User: The target is a MarR family DNA-binding transcriptional regulator from Desulfobacterales.

Target sequence: MLISLISRIRDKANRFITAELSQHGIKGLAPVHGDLLVALLIHSELTMKEIADILDRKKSTVTTLVDKLITLGYASKRQDEMDGRSWRIFLTPAGKALQGDLIDISEKLMEKIYRGVPEADRREVTRILNGINTHWEP

Starting antibody Fv: VH: QVQLVQSGAEVKKPGASVKVSCKASGYTFTSYSINWVRQAPGQGLEWMGDIFPLLGLAQYDKKFQGRVTMTRDTSISTAYMELSRLRSDDTAVYYCARDLYVGPKSPRRAVWGQGTTVTVSS VL: DIQMTQSPSFLSASVGDRVTITCRASQGIRKFLAWYQQKPEKAPKRLIYAADKLESGVPSRFSGSGSGTEFTLTISSLQPEDFATYYCQQAHEYPITFGQGTKLEIK

Structure prediction before any mutation:
């Protein structure tokens, strides 16, 4: 069944990422923090609402993820100069330093996922999965 | 072995611009930030900014915003720092350095270029 | 911005002496601190990272300690090659900042 297969692959990928985080000496982070780190790297700084929109997650979940990064010293926040009710979240030097680790882990994960998969099929897998995801939103 | 090799010394007049290059070898260039640090004669070290080469995203110390541009060419593993509207107090040695992270996560080898002397005089 | 203040700014000592250089941060930086040695016309060389971890290839006479706002670099028995300028550096927050330096000279 397609959904069961997708779920099993996701679980295997998450276990692999968790093991790689440990081997890289990164404590206290889970695979879900990777998406947040990438978003903050690309956009430099974001409000909590912007993070929630980008990650497609509830604001309460985003708060938990951001607070973990701040506690570990990978992110920081400051009050928005134009709107004192909102906070802007940005990476610290320690958080930016994770870029190399994230790239290494991502490359190893892609090698594991695509082992024995022809190059042409790799692009087709992405195309098909994106199509399915897009059909969900009218 | 990780190396950062910088371009040679420059002599400039006030109002001109200078562009210093930093060629990386021995590691995956796109995985680590390149920092630019300068040192005026007899003075301490002053961080100017950094760039993450994968996306080409740079950030600068406020003192240099509007005058500094940090770029890279990933095809030749080279970072650049350009400083415009030069003044005599911009006379310094300019260093590139890989990743100034100093926290406990994992040991990372600090690597600095040899420095590029920029002299600004009338 | 986090200001890093070193003391002393200048230190005169003899070969074999034990020397201590201090660095104070204007706010807590946990252990996100490094110590560098710089000789004339050379790039800085990192000696200590994470406040107290010795860089590979650095002699064991160098040691670091501290956390939060107060940090020390200690050279247990000064050697002729140790006469240089020493800098602390924080990377807890941007912008990255250095101490003003401690010049260590032979007495």
């Amino acid at each position: 069944m397609l959904i069961s297969l997708i779920s099993r692959i996701r679980d295997k990928a998450n276990r692999f990422i968790t093991a790689e985080l440990s081997q890289h000496g990164i404590k206290g982070l889970a695979p879900v923090h990777g998406d947040l780190l990438v978003a903050l790297l690309i956009h430099s700084e974001l409000t909590m609402k912007e993070i929630a929109d980008i990650l497609d997650r509830k604001k309460s979940t985003v708060t938990t993820l951001v607070d973990k990064l701040i506690t570990l010293g990978y992110a920081s926040k400051r009050q928005d100069e134009m709107d004192g009710r909102s906070w802007r979240i940005f990476l610290t030097p320690a958080g930016k330093a994770l870029q190399g680790d994230l790239i290494d882990i991502s490359e190893k994960l892609m090698e594991k996922i695509y082992r024995g998969v022809p190059e042409a099929d790799r692009r087709e897998v992405t195309r098909i999965l994106n199509g399915i995801n897009t059909h969900w939103e009218p | 072995q990780v190396q950062l090799v910088q371009s040679g010394a420059e002599v400039k007049k006030p109002g001109a611009s200078v562009k210093v290059s930093c060629k990386a070898s021995g590691y995956t260039f796109t995985s680590y930030s390149i920092n630019w640090v300068r040192q005026a004669p007899g003075q301490g070290l002053e961080w100017m900014g950094d760039i993450f080469p994968l996306l080409g995203l740079a950030q600068y110390d406020k003192k240099f915003q509007g005058r500094v541009t940090m770029t890279r060419d990933t095809s030749i593993s080279t970072a650049y720092m350009e400083l415009s509207r030069l003044r005599s107090d911009d006379t310094a040695v300019y260093y590139c350095a890989r990743d100034l992270y100093v926290g406990p996560k994992s040991p990372r080898r600090a690597v600095w270029g040899q420095g590029t002397t920029v002299t600004v005089s009338s | 911005d986090i200001q890093m203040t070193q003391s002393p700014s200048f230190l005169s000592a003899s070969v074999g002496d034990r020397v201590t250089i201090t660095c104070r941060a204007s706010q807590g930086i946990r252990k996100f601190l490094a110590w560098y040695q710089q000789k004339p016309e050379k790039a800085p060389k990192r000696l200590i990272y994470a406040a107290d971890k010795l860089e590979s290839g650095v002699p064991s006479r160098f040691s670091g300690s501290g956390s939060g706002t107060e940090f020390t670099l200690t050279i247990s028995s000064l050697q002729p090659e140790d006469f240089a300028t020493y800098y602390c550096q924080q990377a807890h927050e941007y912008p990255i900042t250095f101490g003003q330096g401690t010049k260590l000279e032979i007495k």

All structures and binding effects here are computed predictions, not measurements.

Numbering each chain sequentially, is VH serine 31 to tyrosine with VL histidine 92 to alanine favourable for binding?

Reply: Yes, it is predicted to be highly favourable, and this candidate becomes the working design. VH Tyr31 keeps serine's backbone hydrogen bond to target Gly100, lays its ring against Gly100, Ile103 and Asp104, and hydrogen-bonds to Glu107. VL position 92 only grazes the target either way, while VH Ser33 gains a hydrogen bond to target Gln99. Covering more of this helix may help, but neither mutation can take sole credit.

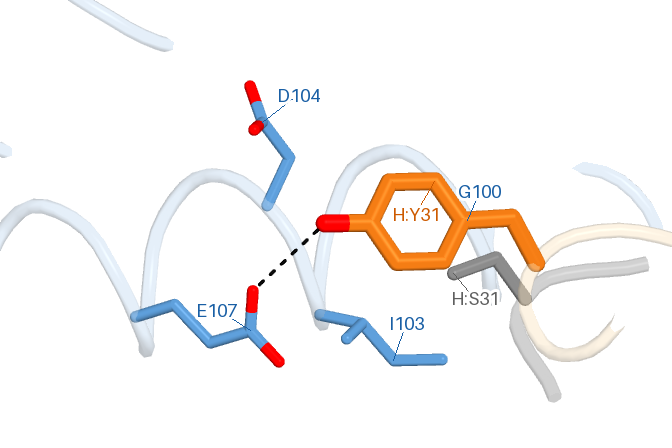
VH serine 31 to tyrosine, old side chain gray and new orange, with target Gly100, Ile103, Asp104 and Glu107 in blue. The close-ups each come from a single predicted structure, whose polar contacts are dashed; the discussion ignores those that don't recur across predictions.

User: Assess whether VH phenylalanine 52 to arginine with VL arginine 30 to threonine damages binding.

Reply: It does; predicted binding suffers, so the working design stands. VH Phe52 rests on target Gln99 and Ile103, whereas arginine reaches Leu41 and Lys96, bringing two positive charges together. VL Thr30 loses arginine's hydrogen bonds to the backbone of target Ile70 and Thr71. Either the repulsion or the lost bonds could be responsible.

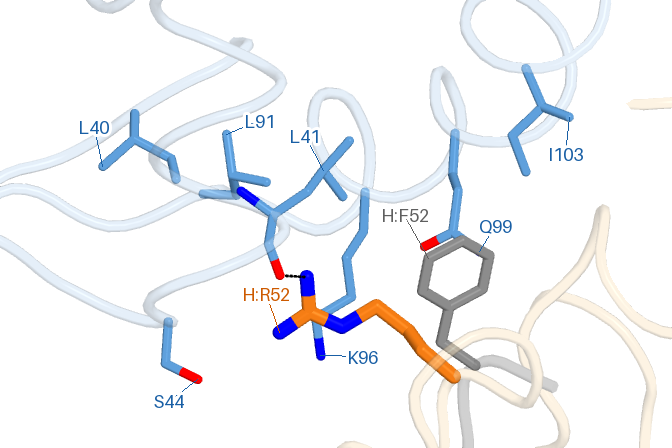
VH phenylalanine 52 to arginine, with target Leu41, Lys96, Gln99 and Ile103.

User: Should VH tyrosine 31 to glycine and VH tyrosine 101 to serine go into affinity maturation?

Reply: They are optional; predicted binding seems unaffected, and they are not carried forward. VH Gly31 keeps only the backbone bond to target Gly100. VH Ser101 touches target Pro93 in place of Ala94 and Ala97. The contacts don't explain why losing both rings costs so little, which cautions against crediting VH Tyr31 for the earlier gain.

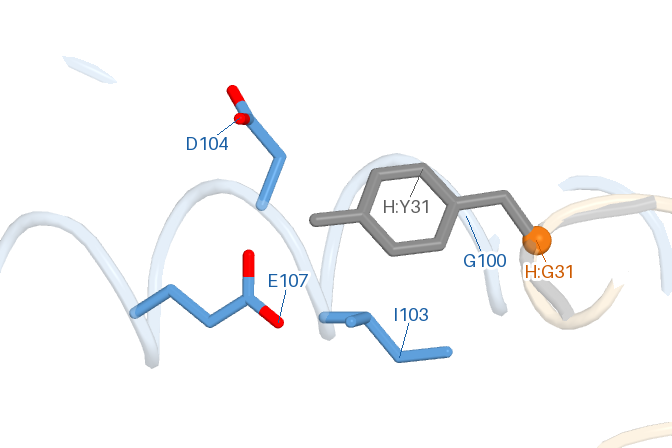
VH tyrosine 31 to glycine, with target Gly100, Ile103, Asp104 and Glu107.

User: Could you say whether VH tyrosine 32 to alanine with VH serine 33 to aspartate is favourable?

Reply: No, it is predicted to be very unfavourable and is dropped. VH position 32 still skims target Gln99, and VH Asp33 hydrogen-bonds to it as serine does. VH Arg108 loses its bond to the backbone of target Ala97. The tyrosine may support its own loop, or aspartate may be costly to shield from water.

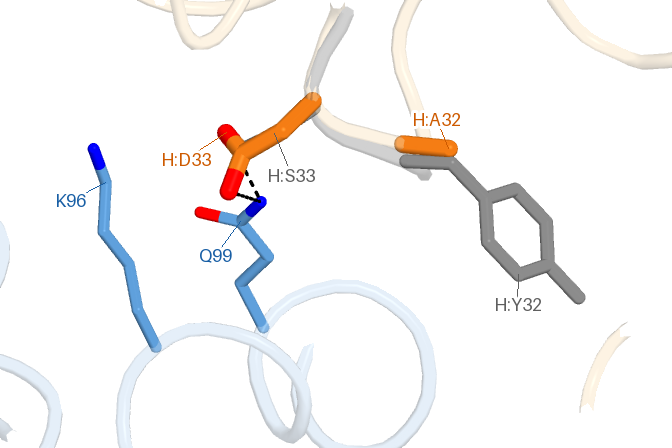
VH serine 33 to aspartate and tyrosine 32 to alanine, with target Lys96 and Gln99.

User: Assess whether VH glutamine 59 to tyrosine with VH aspartate 99 to tryptophan harms binding.

Reply: It does; modelled binding weakens, and neither is kept. VH position 59 stays marginal to target Lys96, and VH Trp99 loses aspartate's faint contact with target Ala97. VH Phe52 and Leu54 both leave target Ile103, suggesting that the added bulk shifts neighbouring loops.

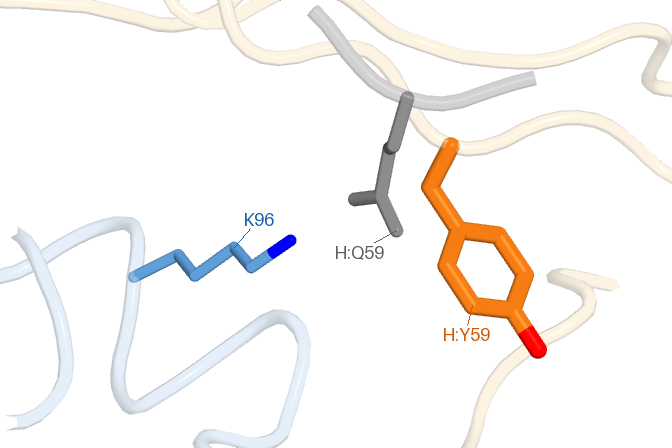
VH glutamine 59 to tyrosine, with target Lys96.

User: Should VH leucine 57 to tyrosine and VH tyrosine 101 to arginine go forward?

Reply: No; they seem to undermine predicted binding severely. VH Tyr57 keeps leucine's contact with target Ile42 and adds a hydrogen bond to its backbone. VH Arg101 gives up target Ala94 but bonds to the Ala97 backbone and forms a salt bridge with Asp101. VH Arg108 loses its own bond to that alanine, so the arginines may compete. Extra polar contacts need not add up to a gain.

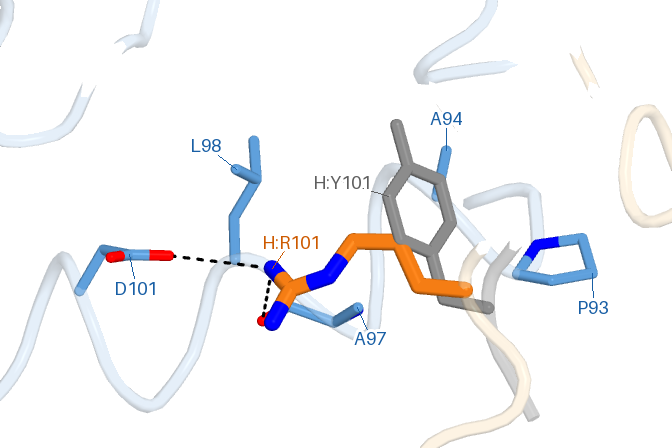
VH tyrosine 101 to arginine, with target Ala94, Ala97 and Asp101.

User: Is VH tyrosine 32 to leucine with VL tyrosine 94 to lysine a favourable change?

Reply: No, the prediction is far worse, so the working design stays. VL Tyr94 lies across target Thr92, Pro93 and Lys96. Lysine would remove that ring and could repel target Lys96, but this candidate has no reliably modelled placement, so its contacts are unknown. The VH mutation could matter just as much.

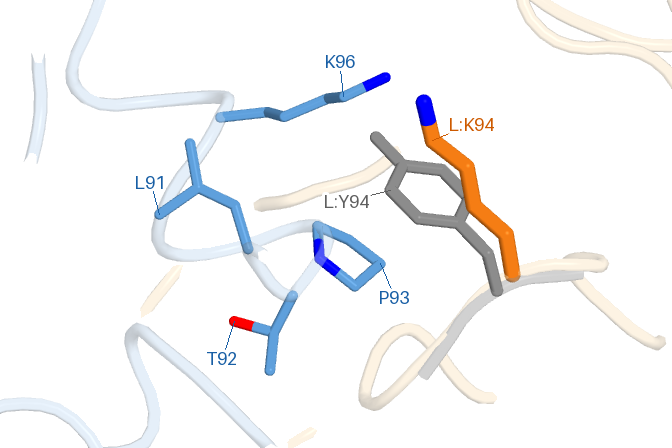
VL tyrosine 94 to lysine, overlaid on the working design's pose, with target Thr92, Pro93 and Lys96.

User: Assess whether VH tyrosine 101 to methionine with VL phenylalanine 32 to tryptophan damages binding.

Reply: It doesn't; predicted binding is stable, and the working design is unchanged. VH Met101 keeps target Ala97 but loses Ala94, while VL Trp32 covers target Gly73 as phenylalanine does. VH Pro104 gains contact with target Tyr74. Both replacements are largely nonpolar and may do much the same job as the originals.

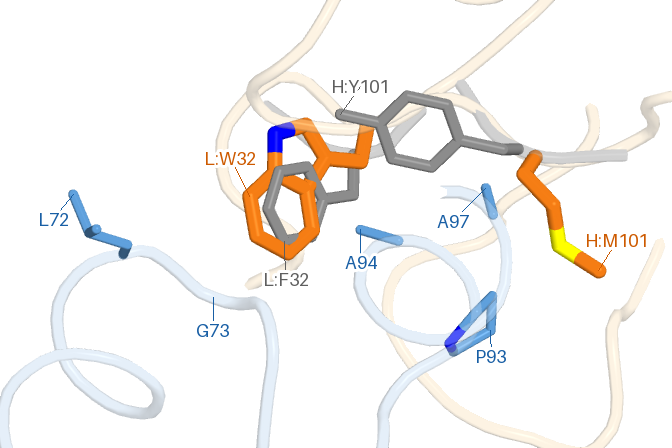
VH tyrosine 101 to methionine and VL phenylalanine 32 to tryptophan, with target Gly73, Ala94 and Ala97.

User: Should VL alanine 91 to histidine and VL isoleucine 96 to proline enter affinity maturation?

Reply: No; they are expected to weaken binding. VL His91 trades target Pro93 for packing and a backbone hydrogen bond with Ala94, while VL position 96 still only brushes target Pro93. Elsewhere, VH Tyr31 loses its backbone bond to target Gly100, and VH Lys105 leaves target Ile26. The local gain may come at the price of how VH sits.

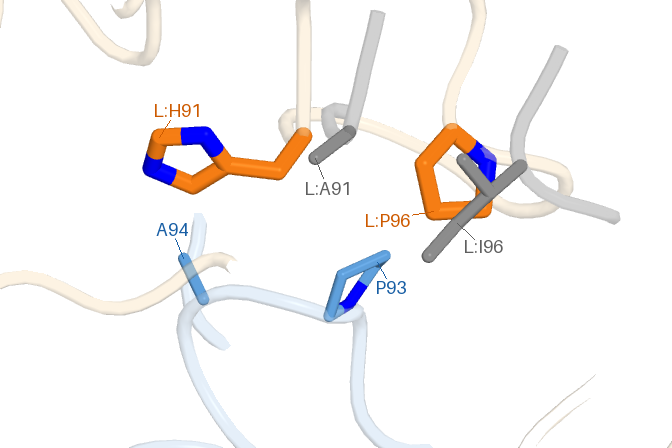
VL alanine 91 to histidine and isoleucine 96 to proline, with target Pro93 and Ala94.

User: Could you say whether VL phenylalanine 32 to valine with VL tyrosine 94 to tryptophan is favourable?

Reply: It is predicted to be neutral and is not adopted. VL Trp94 retains tyrosine's contacts, adding target Phe90 and a hydrogen bond to the Leu91 backbone. However, the smaller VL Val32 loses target Gly73, and VH Arg108 loses its salt bridge with target Asp101. Gains and losses plausibly cancel.

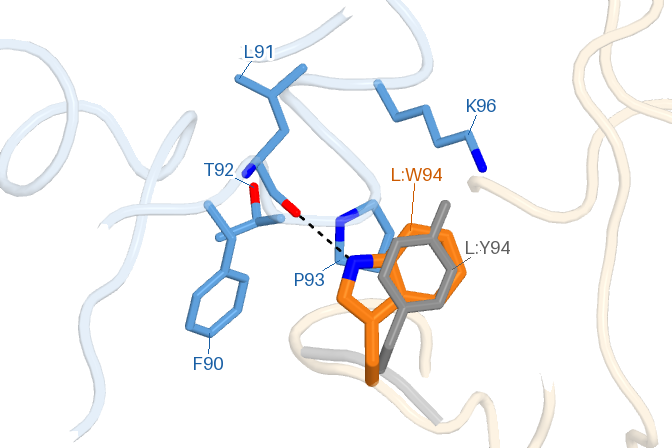
VL tyrosine 94 to tryptophan, with target Phe90, Leu91, Thr92, Pro93 and Lys96.

User: Assess whether VH leucine 54 to tyrosine with VL tyrosine 94 to phenylalanine harms binding.

Reply: It doesn't; predicted binding improves, and this becomes the working design. VH Tyr54 sits on target Ile103 as leucine does. VL Phe94 keeps target Thr92, Pro93 and Lys96, so the hydroxyl seems dispensable. VH Asp50 gains a salt bridge with target Lys96, and VH Pro104 meets target Tyr74. Both contacts also appear in candidates that don't improve, so the cause remains uncertain.

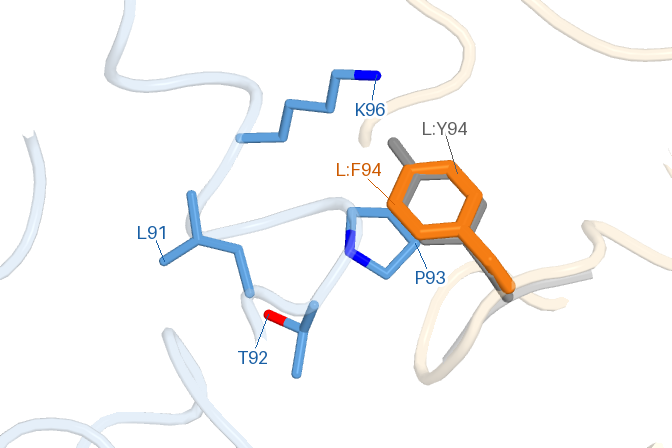
VL tyrosine 94 to phenylalanine, with target Thr92, Pro93 and Lys96.

User: Should VH tyrosine 32 to phenylalanine and VL phenylalanine 94 to valine go forward?

Reply: No; predicted binding falls sharply. VL Val94 holds target Pro93 but loses Thr92 and Lys96, and the VH Asp50 salt bridge disappears. Valine is probably too short to span this patch. VH position 32 hardly contacts target Gln99 either way, yet every candidate replacing its tyrosine fares far worse, so it may share the blame.

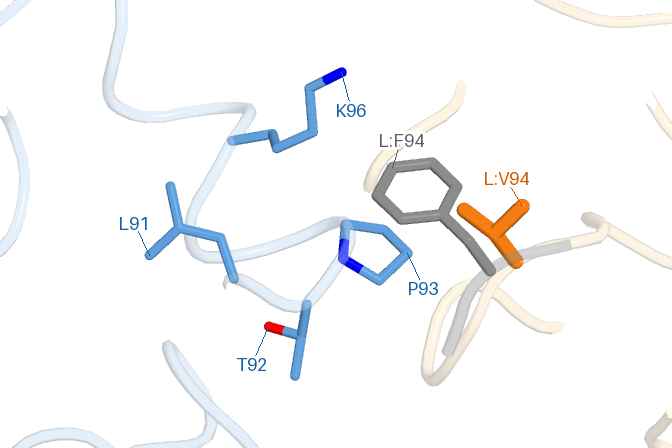
VL phenylalanine 94 to valine, with target Thr92, Pro93 and Lys96.

User: Is VH leucine 55 to glutamine with VH tyrosine 101 to leucine favourable?

Reply: No, it is predicted to be unfavourable and is set aside. VH Gln55 largely loses leucine's contact with target Ile42, whereas VH Leu101 keeps the tyrosine's current partners, target Pro93 and Ala97. VH Ser33 also loses its bond to target Gln99. A polar amide facing nonpolar isoleucine is a plausible cause, though not an isolated one.

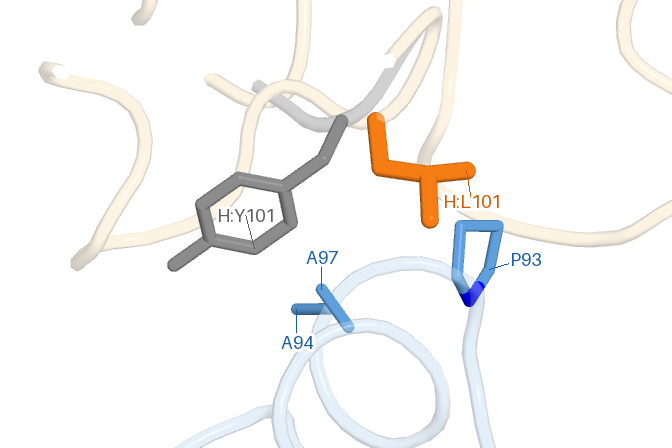
VH tyrosine 101 to leucine, with target Pro93, Ala94 and Ala97.

User: Assess whether VL alanine 92 to methionine with VL glutamate 93 to valine damages binding.

Reply: It doesn't; computed binding holds steady, and the working design stays. Both positions remain at the fringe of target Pro93, which may explain their tolerance of new size and charge. VL Phe94 loses contact with target Thr92 at no evident net cost.

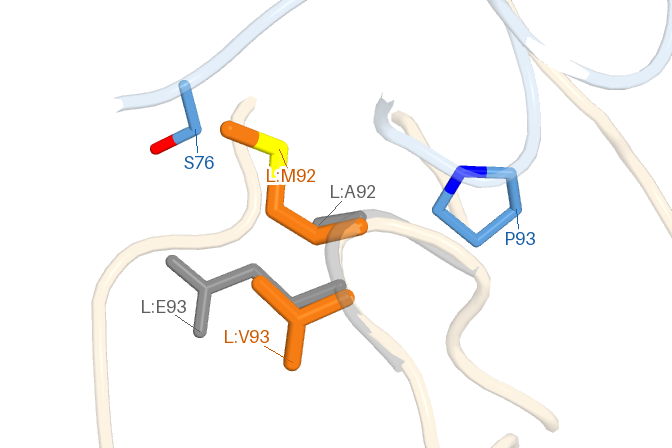
VL alanine 92 to methionine and glutamate 93 to valine, with target Ser76 and Pro93.

User: Which design is best overall?

Reply: The working design, predicted to bind far better than the start, with a confidently modelled interface. It carries VH serine 31 to tyrosine, VH leucine 54 to tyrosine, VL histidine 92 to alanine and VL tyrosine 94 to phenylalanine.

Final sequence: VH: QVQLVQSGAEVKKPGASVKVSCKASGYTFTYYSINWVRQAPGQGLEWMGDIFPYLGLAQYDKKFQGRVTMTRDTSISTAYMELSRLRSDDTAVYYCARDLYVGPKSPRRAVWGQGTTVTVSS VL: DIQMTQSPSFLSASVGDRVTITCRASQGIRKFLAWYQQKPEKAPKRLIYAADKLESGVPSRFSGSGSGTEFTLTISSLQPEDFATYYCQQAAEFPITFGQGTKLEIK

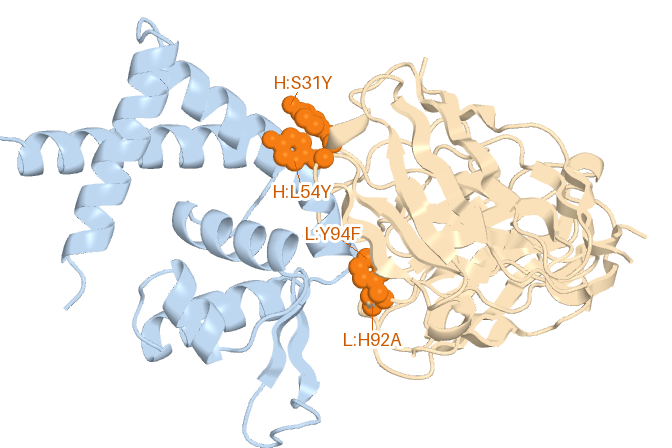
The final complex, target pale blue and binder pale orange, with side chains that differ from the start as orange spheres.

User: What does this target want from a binder?

Reply: The predictions favour aromatic and nonpolar cover along the target helix from Pro93 to Glu107. At one end, VL position 94 does best with a ring against target Thr92, Pro93 and Lys96. At the other, VH Tyr31, Phe52 and Tyr54 gather around target Ile103, although the ring at 31 may be dispensable. Beside the helix, nonpolar VH Leu55 meets target Ile42.

Polar anchors complete the site: VH Asp50 and Lys105 pair with target Lys96 and Asp101 respectively, VH Ser33 bonds to target Gln99, and VL Arg30 to the backbone of target Ile70 and Thr71.

Because the mutations come in pairs, single-position advice is tentative. The predictions favour keeping VH Tyr32, and avoiding positive charge near target Lys96, arginine at VH 101, a short side chain at VL 94, and added bulk at VH 99 or VL 91.